# Substitutions in a nanobody against a Morganellaceae HTH domain-containing protein

The target is an HTH domain-containing protein from Morganellaceae.

Target sequence: MAIKLMVLGREGIFVALFTQQRLNQIFASILDEVVPQDELAKRFSVSTRTIRSDINEINALIQNYSAHILYERGHGYRLKVDDEALFAKLTQ

Starting nanobody, numbered sequentially along the chain: QVQLVESGGGLVRPGGSLRLSCAASGSSSVILSMGWYRQAPGKQRELVARIILGFITEYADSVKGRFTISRDNAKNAVYLQMNSLKPEDTAVYYCNARVLSRSIKRYWGQGTQVTVSS

The two are predicted to dock like this:
């Protein structure tokens, strides 16, 4: 079962996987395409070390859904899904 | 295979509203994201709005505060509520989906015309 955070803000309640919005946006980007590490660092104005730490934090969650973000040398970060049915629970 | 069916386009006066719909049908597949792109004549296709994993939303700066994307998980459908429409919103609007079925595949609708004119 996916754990989705309900966060109360000035504009009402919204749903997120992570309290840090940068993590949500990094994960969304990698769902869309293979993304170079430098591109993520530039987009969010953080170091590549911070990006690697962010990926580790995302992986700590999504491994429970049979998924893993891998670094592919020369190309960047790519999502791998081993069990599509278990991963699909993240979208529910 | 996934088929995207769009509806809701049309002609509207400036300041008016339209609601676009897109429904995904086909074999059981995991829909990772759905959204809308638009293309005006002589211009590049651009992202308007998308919803990812059913809850993460992204909007083009030009539509923030005016357009709202939403999803109906039970129907695998996405909606674009377009308010305060301007002539510069005139374009063909395309539904797009990213679908996981052994690999991530991209699907496009046929497009629906939105015309904002006095």
């Amino acid at each position: 079962m996916a754990i989705k955070l309900m966060v109360l803000g000035r504009e009402g309640i919204f749903v997120a996987l992570f309290t840090q919005q940068r993590l949500n946006q990094i994960f969304a980007s990698i769902l869309d395409e293979v993304v170079p590490q430098d591109e993520l660092a530039k987009r969010f104005s953080v170091s590549t070390r911070t990006i690697r730490s962010d990926i580790n934090e995302i992986n700590a969650l999504i491994q429970n859904y049979s998924a893993h973000i891998l670094y592919e040398r020369g190309h960047g970060y790519r999502l791998k899904v081993d069990d599509e049915a278990l991963f699909a629970k993240l979208t529910q | 295979q996934v088929q995207l069916v769009e509806s809701g386009g049309g002609l509207v006066r400036p300041g008016g509203s339209l609601r676009l719909s897109c429904a995904a049908s086909g074999s059981s597949s995991v829909i990772l994201s759905m959204g809308w792109y638009r293309q005006a004549p002589g211009k590049q296709r651009e992202l308007v709005a998308r919803i990812i994993l059913g809850f993460i939303t992204e909007y083009a700066d030009s539509v923030k505060g005016r357009f709202t994307i939403s999803r109906d998980n039970a129907k695998n459908a996405v909606y674009l509520q377009m308010n305060s429409l301007k002539p510069e919103d005139t374009a063909v609007y395309y539904c797009n989906a990213r679908v996981l079925s052994r690999s991530i595949k991209r699907y496009w609708g046929q497009g629906t015309q939105v015309t904002v004119s006095s």

All structures and binding changes here are computed predictions, not measurements.

## Trial 1: Ser33→Thr/Ser101→Asn

The nanobody's Ser33, in CDR1, has no stable target contact, and Ser101, in CDR3, grazes target Glu84. The variant ranks about level with the starting design, which remains the parent, the best design so far.

Thr33 finds no steady partner, and Asn101 stays peripheral. Binder Ile52 picks up target Leu31, without evident benefit.

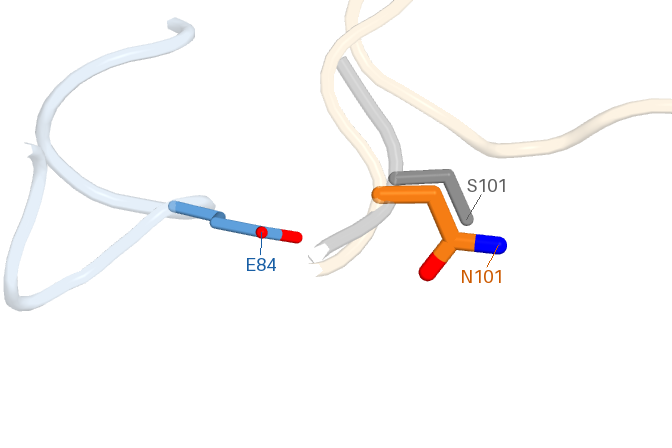
Ser101→Asn beside target Glu84, with the old side chain gray, the new one orange and the target blue. Here and below, any dashes link polar atoms that lie close in one sampled model; the discussion ignores those that don't recur across predictions.

## Trial 2: Leu100→Arg/Ser101→Lys

In CDR3, Leu100 lies against target Val81 and Glu84, with Ser101 at the edge of the interface. Predicted affinity falls, and the pair is dropped.

No reliable pose emerges. Positive charges might seem suited to Glu84, but losing leucine's nonpolar fit against Val81 may cost more than they offer.

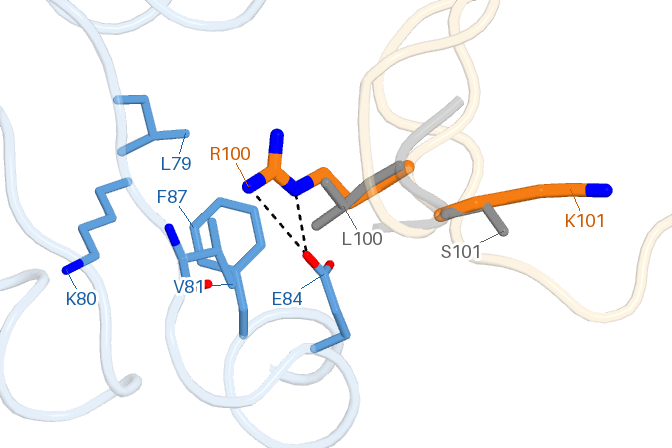
Leu100→Arg/Ser101→Lys near target Val81, Glu84 and Phe87.

## Trial 3: Arg50→Leu/Ile56→Val

In CDR2, Arg50 forms a salt bridge with target Asp32, while Ile56 brushes target Asn24 and Ala28. The calculation disfavors the variant, so the parent stays.

Its placement is uncertain. Leucine cannot form the salt bridge, a plausible cause, although shortening residue 56 could also contribute.

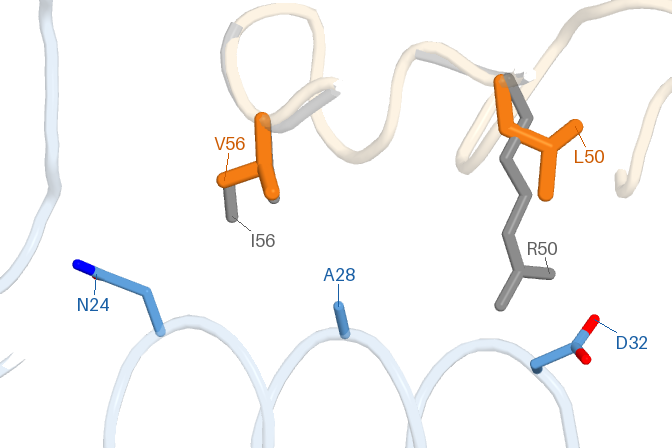
Arg50→Leu/Ile56→Val overlaid on the parent's pose, with target Asn24, Ala28 and Asp32.

## Trial 4: Leu53→Ile/Leu100→Asp

Leu53 of CDR2 nestles among target Phe27, Leu31 and Thr91, and binder Leu100 meets target Val81 and Glu84. This variant ranks lower and is set aside.

The new contacts cannot be assigned with confidence. Aspartate may be repelled by Glu84, and isoleucine, which branches nearer the backbone, may fit leucine's site poorly.

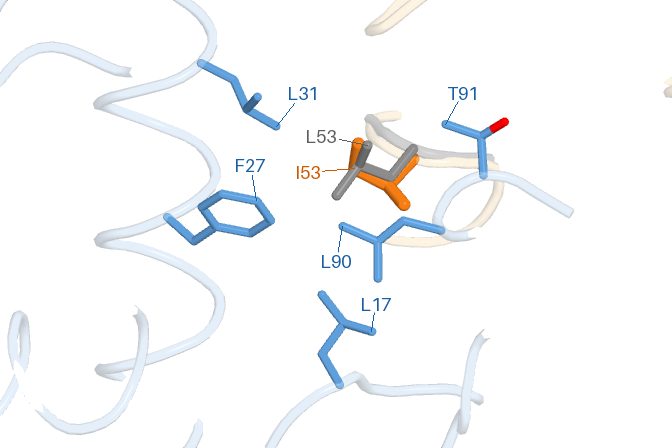
Leu53→Ile placed on the parent's pose, among target Phe27, Leu31 and Thr91.

## Trial 5: Arg98→Lys/Ser101→Lys

In CDR3, Arg98 pairs with the charge of target Asp32, and Ser101 skims target Glu84. Predicted affinity holds about steady, and the parent is retained.

Lys98 rests against Asp32 and preserves the salt bridge, which probably explains the tolerance. Lys101 remains marginal, and the binder's framework Arg71 loses its hydrogen bond to the backbone of target Thr91.

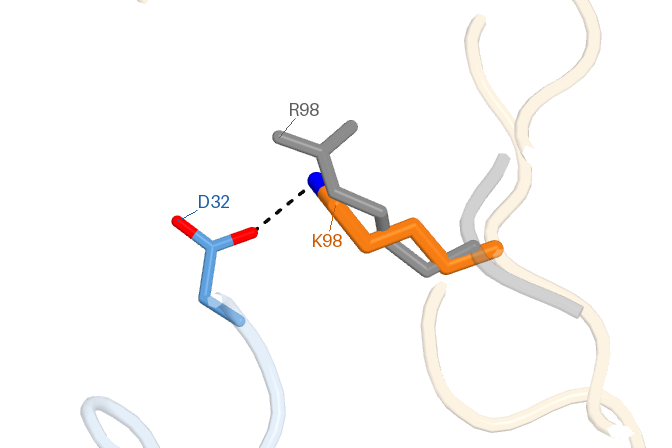
Arg98→Lys beside target Asp32.

## Trial 6: Ile31→Tyr/Leu32→Tyr

Both CDR1 residues make only light contact, Ile31 with target Thr91 and Leu32 with target Leu31 and Phe87. The modelled interaction gets weaker, and neither substitution is kept.

There is no dependable structure to inspect. Light contact need not mean spare room, and two aromatic rings may crowd the interface or reshape the loop.

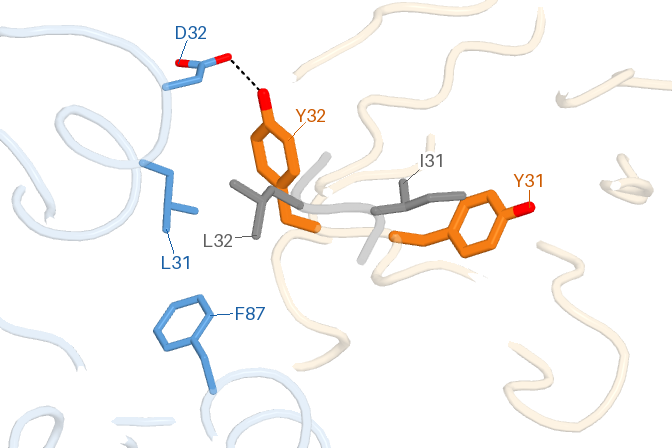
Ile31→Tyr/Leu32→Tyr near target Leu31, Asp32 and Phe87.

## Trial 7: Ile52→Val

Ile52, in CDR2, sits against Ala28 on a target helix. The ranking hardly moves, so the parent stands.

Val52 touches both Ala28 and Leu31 of the target, while binder Arg50 and Ile56 settle against target Asp32 and Asn24, respectively. A smaller branched side chain appears sufficient here.

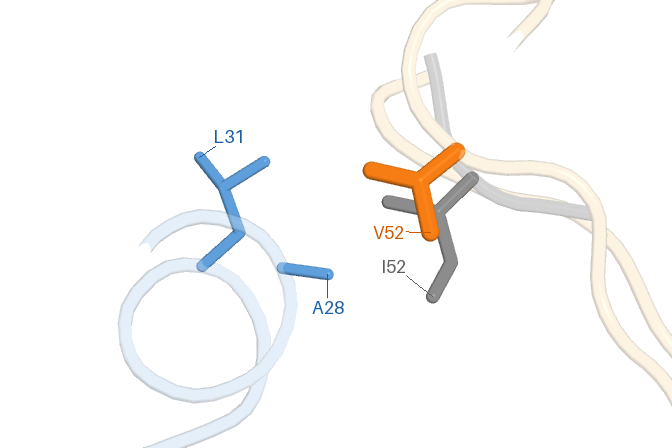
Ile52→Val with target Ala28 and Leu31.

## Trial 8: Arg98→Asn/Ser101→Tyr

Binder Arg98 makes a salt bridge to target Asp32, whereas Ser101 scarcely reaches target Glu84. The calculation shows no clear preference, leaving the parent in place.

Asn98 hydrogen-bonds to Asp32, suggesting that a neutral donor can replace the charge at this position. Even a large tyrosine at 101 only grazes Glu84.

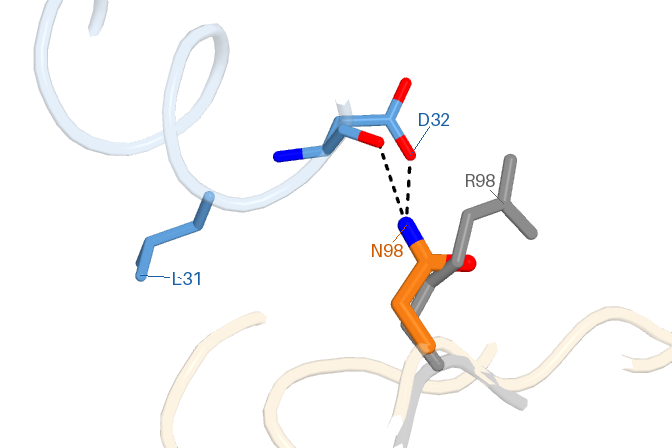
Arg98→Asn near target Leu31 and Asp32.

## Trial 9: Leu32→Phe/Ser101→Trp

The binder's Leu32 lightly touches target Leu31 and Phe87, as its Ser101 does target Glu84. The pair ranks worse and is discarded.

The pose is unresolved. Position 101 has tolerated varied side chains, whereas both variants with a ring at 32 have lost ground. Crowding at 32 is the likelier cause, though tryptophan may share the blame.

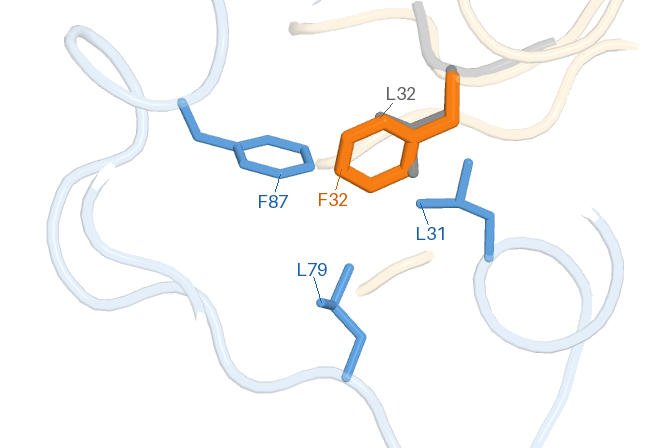
Leu32→Phe superimposed on the parent's pose, with target Leu31, Leu79 and Phe87.

## Trial 10: Phe55→Ala/Leu100→Asp

Phe55 of CDR2 spreads across target Lys4, Val15, Ala16 and Leu17, while binder Leu100 covers target Val81 and Glu84. Predicted affinity falls, and the parent is kept.

No trustworthy pose is found. Alanine removes a broad ring and aspartate puts an acid near Glu84, so either could be responsible.

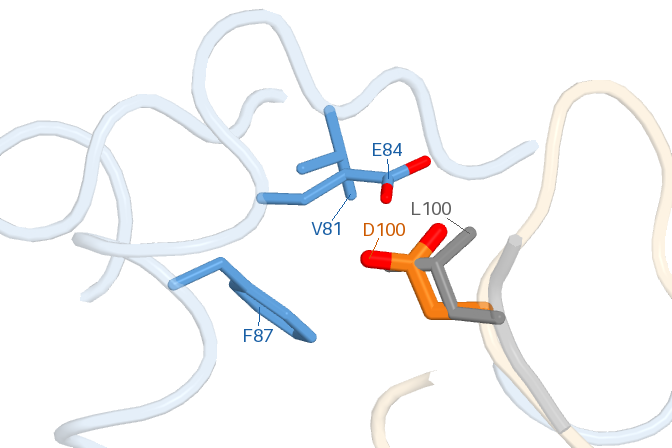
Leu100→Asp laid onto the parent's pose, near target Val81, Glu84 and Phe87.

## Trial 11: Leu32→Ile

Binder Leu32 just reaches target Leu31 and Phe87. With its isomer in place, the modelled interaction is about as strong, and the substitution is not adopted.

Ile32 fits more closely against both residues, and binder Arg50 against target Asp32, but binder Arg71 loses its bond to target Thr91. An aliphatic side chain of this size seems acceptable.

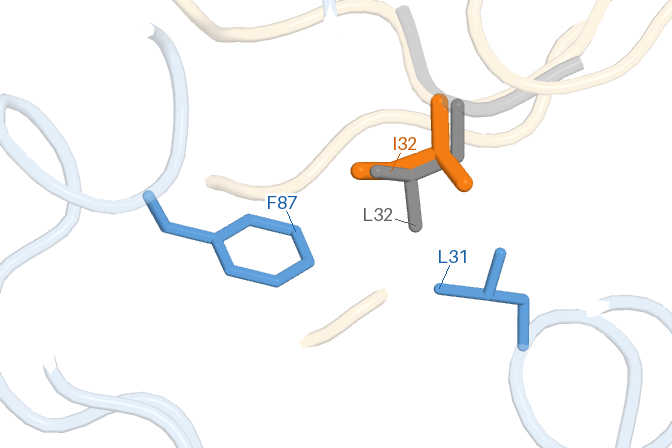
Leu32→Ile beside target Leu31 and Phe87.

## Trial 12: Ile56→Met/Ser101→Asn

Binder Ile56 makes glancing contact with target Asn24 and Ala28, and Ser101 with target Glu84. Predicted affinity rises sharply, and this variant becomes the parent.

Met56 now lies against Asn24, Asn101 stays marginal, and binder Arg71's hydrogen bond disappears. Since Asn101 brought no evident gain in trial 1, methionine is the likelier source. Its longer, flexible chain may reach surface that isoleucine and valine cannot.

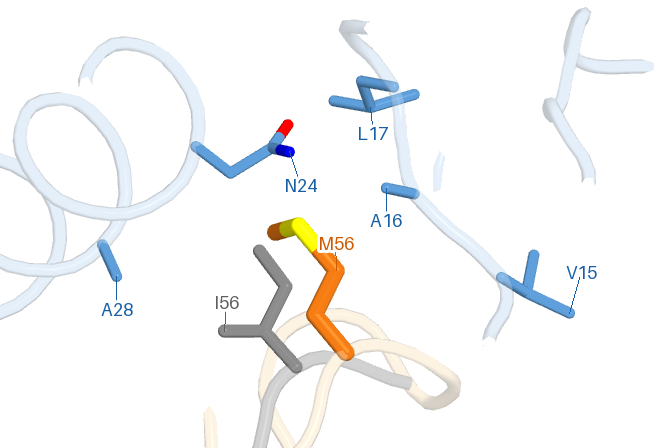
Ile56→Met with target Ala16, Leu17, Asn24 and Ala28.

## Trial 13: Ser33→Thr/Arg102→Gly

In the new parent, Ser33 brushes target Asp32, and Arg102 of CDR3 makes a backbone hydrogen bond to target Glu84. The calculation favors the pair, and both carry forward.

Thr33 contacts target Leu31 and Asp32 and hydrogen-bonds to the latter, while Gly102 keeps the backbone bond. Binder Arg98 gains a bond to Asp32's backbone, and binder Ile104 meets target Leu79. Threonine made no such contacts in trial 1, so any benefit may depend on Met56 or on a loop loosened by glycine.

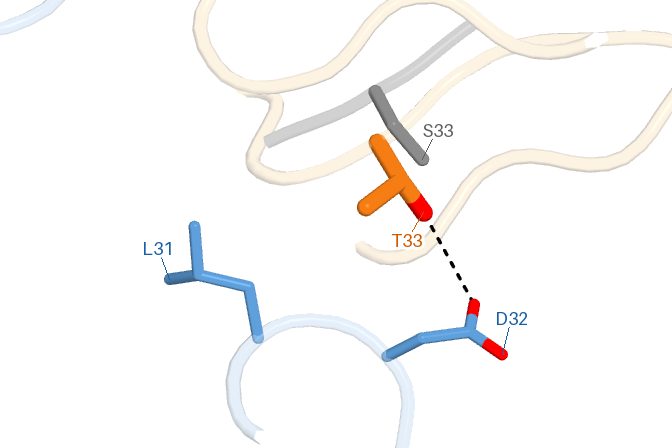
Ser33→Thr beside target Leu31 and Asp32.

## Trial 14: Val30→Ile/Phe55→Ile

Val30 of CDR1 rests on target Phe87 and Ala88, and binder Phe55 spans target Lys4, Val15, Ala16 and Leu17. The modelled interaction gets much weaker, and the variant is rejected.

Ile55 keeps Val15 and Leu17 but loses Lys4 and Ala16. Ile30 trades Phe87 for target Glu84, while binder Leu100 picks up Phe87. Losing the broad aromatic face at 55 is the most plausible cause.

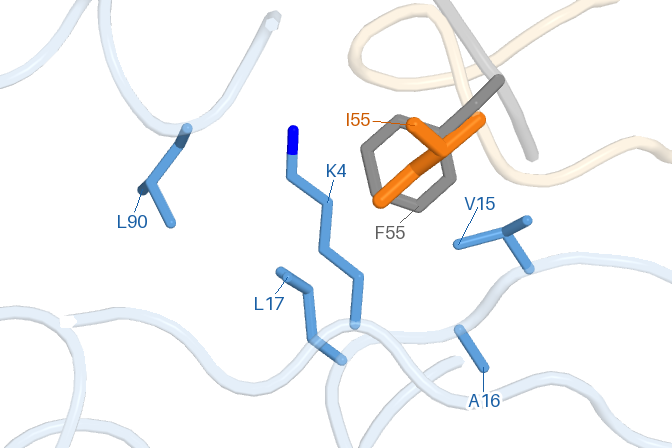
Phe55→Ile among target Lys4, Val15, Ala16 and Leu17.

## Trial 15: Ser29→Gly/Ile52→Val

Ser29 of CDR1 has no lasting target contact, and binder Ile52 lies on target Ala28 and Leu31. The variant ranks higher and takes over as parent.

Val52 keeps the same partners and Gly29 has none, so contacts do not explain the gain. Valine alone was neutral in an earlier parent, hinting at a role for glycine or the changed surroundings.

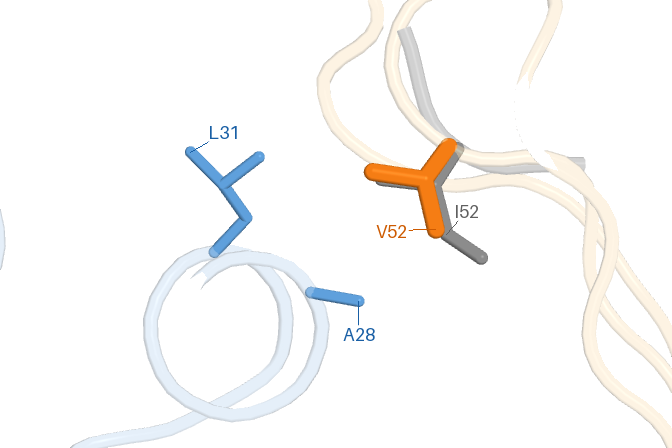
Ile52→Val next to target Ala28 and Leu31.

## Trial 16: Val30→Ile

Binder Val30 touches Phe87 and Ala88 on a target helix. Predicted affinity is essentially unchanged, and valine stays.

Ile30 keeps both partners and adds target Glu84. Although the parent differs a little, this neutral result points to Phe55→Ile as the main cause of the large loss in trial 14.

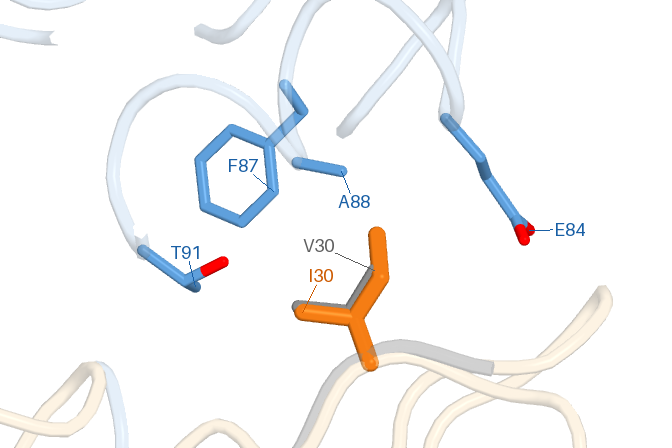
Val30→Ile near target Glu84, Phe87 and Ala88.

## Trial 17: Ile104→Ser

Ile104, in CDR3, leans on Leu79 in a target strand. The variant ranks better, and the substitution is kept.

Ser104 has no steady target contact. Binder Leu32 shifts from target Leu79 to target Leu31, while binder Val52 loses its contact with Leu31 and Arg98 its bond to that residue's backbone. The loops may settle more comfortably, but the contacts give no clear explanation.

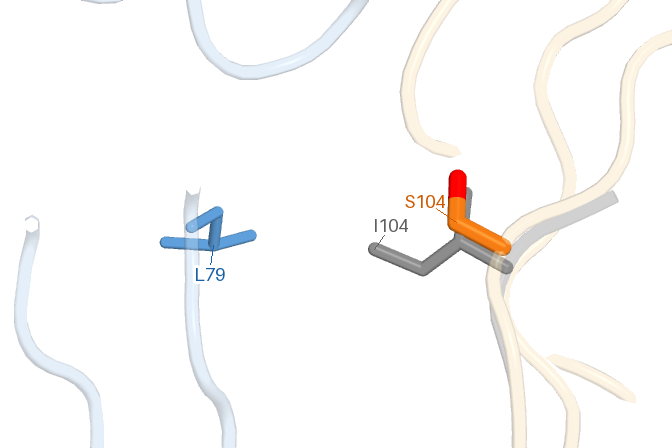
Ile104→Ser beside target Leu79.

## Ser29→Gly/Ser33→Thr/Ile52→Val/Ile56→Met/Ser101→Asn/Arg102→Gly/Ile104→Ser

The best design combines the substitutions from trials 12, 13, 15 and 17. It ranks far higher than the starting nanobody, and its interface is predicted with confidence.

Final sequence: QVQLVESGGGLVRPGGSLRLSCAASGSSGVILTMGWYRQAPGKQRELVARIVLGFMTEYADSVKGRFTISRDNAKNAVYLQMNSLKPEDTAVYYCNARVLNGSSKRYWGQGTQVTVSS

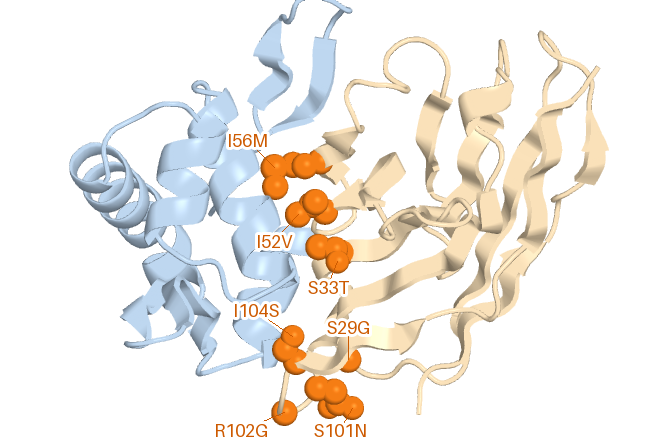
The final complex, with the target pale blue, the binder pale orange and the substituted side chains as orange spheres.

## What this target wants from a binder

The predictions favor a nonpolar CDR2 surface. Aromatic Phe55 covers target Lys4 and Val15 through Leu17, and long, flexible Met56 reaches target Ala16, Leu17 and Asn24. Leu53 sits among target Phe27, Leu31, Phe87, Leu90 and Thr91, while valine suffices at 52. Outside CDR2, aliphatic residues suit binder positions 30 and 32, around target Phe87, and 100, against target Val81.

They also favor polar partners around target Asp32: salt bridges from binder Arg50 and Arg106, and hydrogen bonds from Thr33, framework Tyr37 and Arg98. Position 98 also accepts lysine or asparagine. Position 101 is permissive, 102 bonds through its backbone, and small residues serve at 29 and 104.

The calculation disfavors variants that remove the ring at 55, put rings at 31 and 32, charge position 100, or replace Arg50 or Leu53. Each of these changes came paired with another, so the individual warnings remain inferences.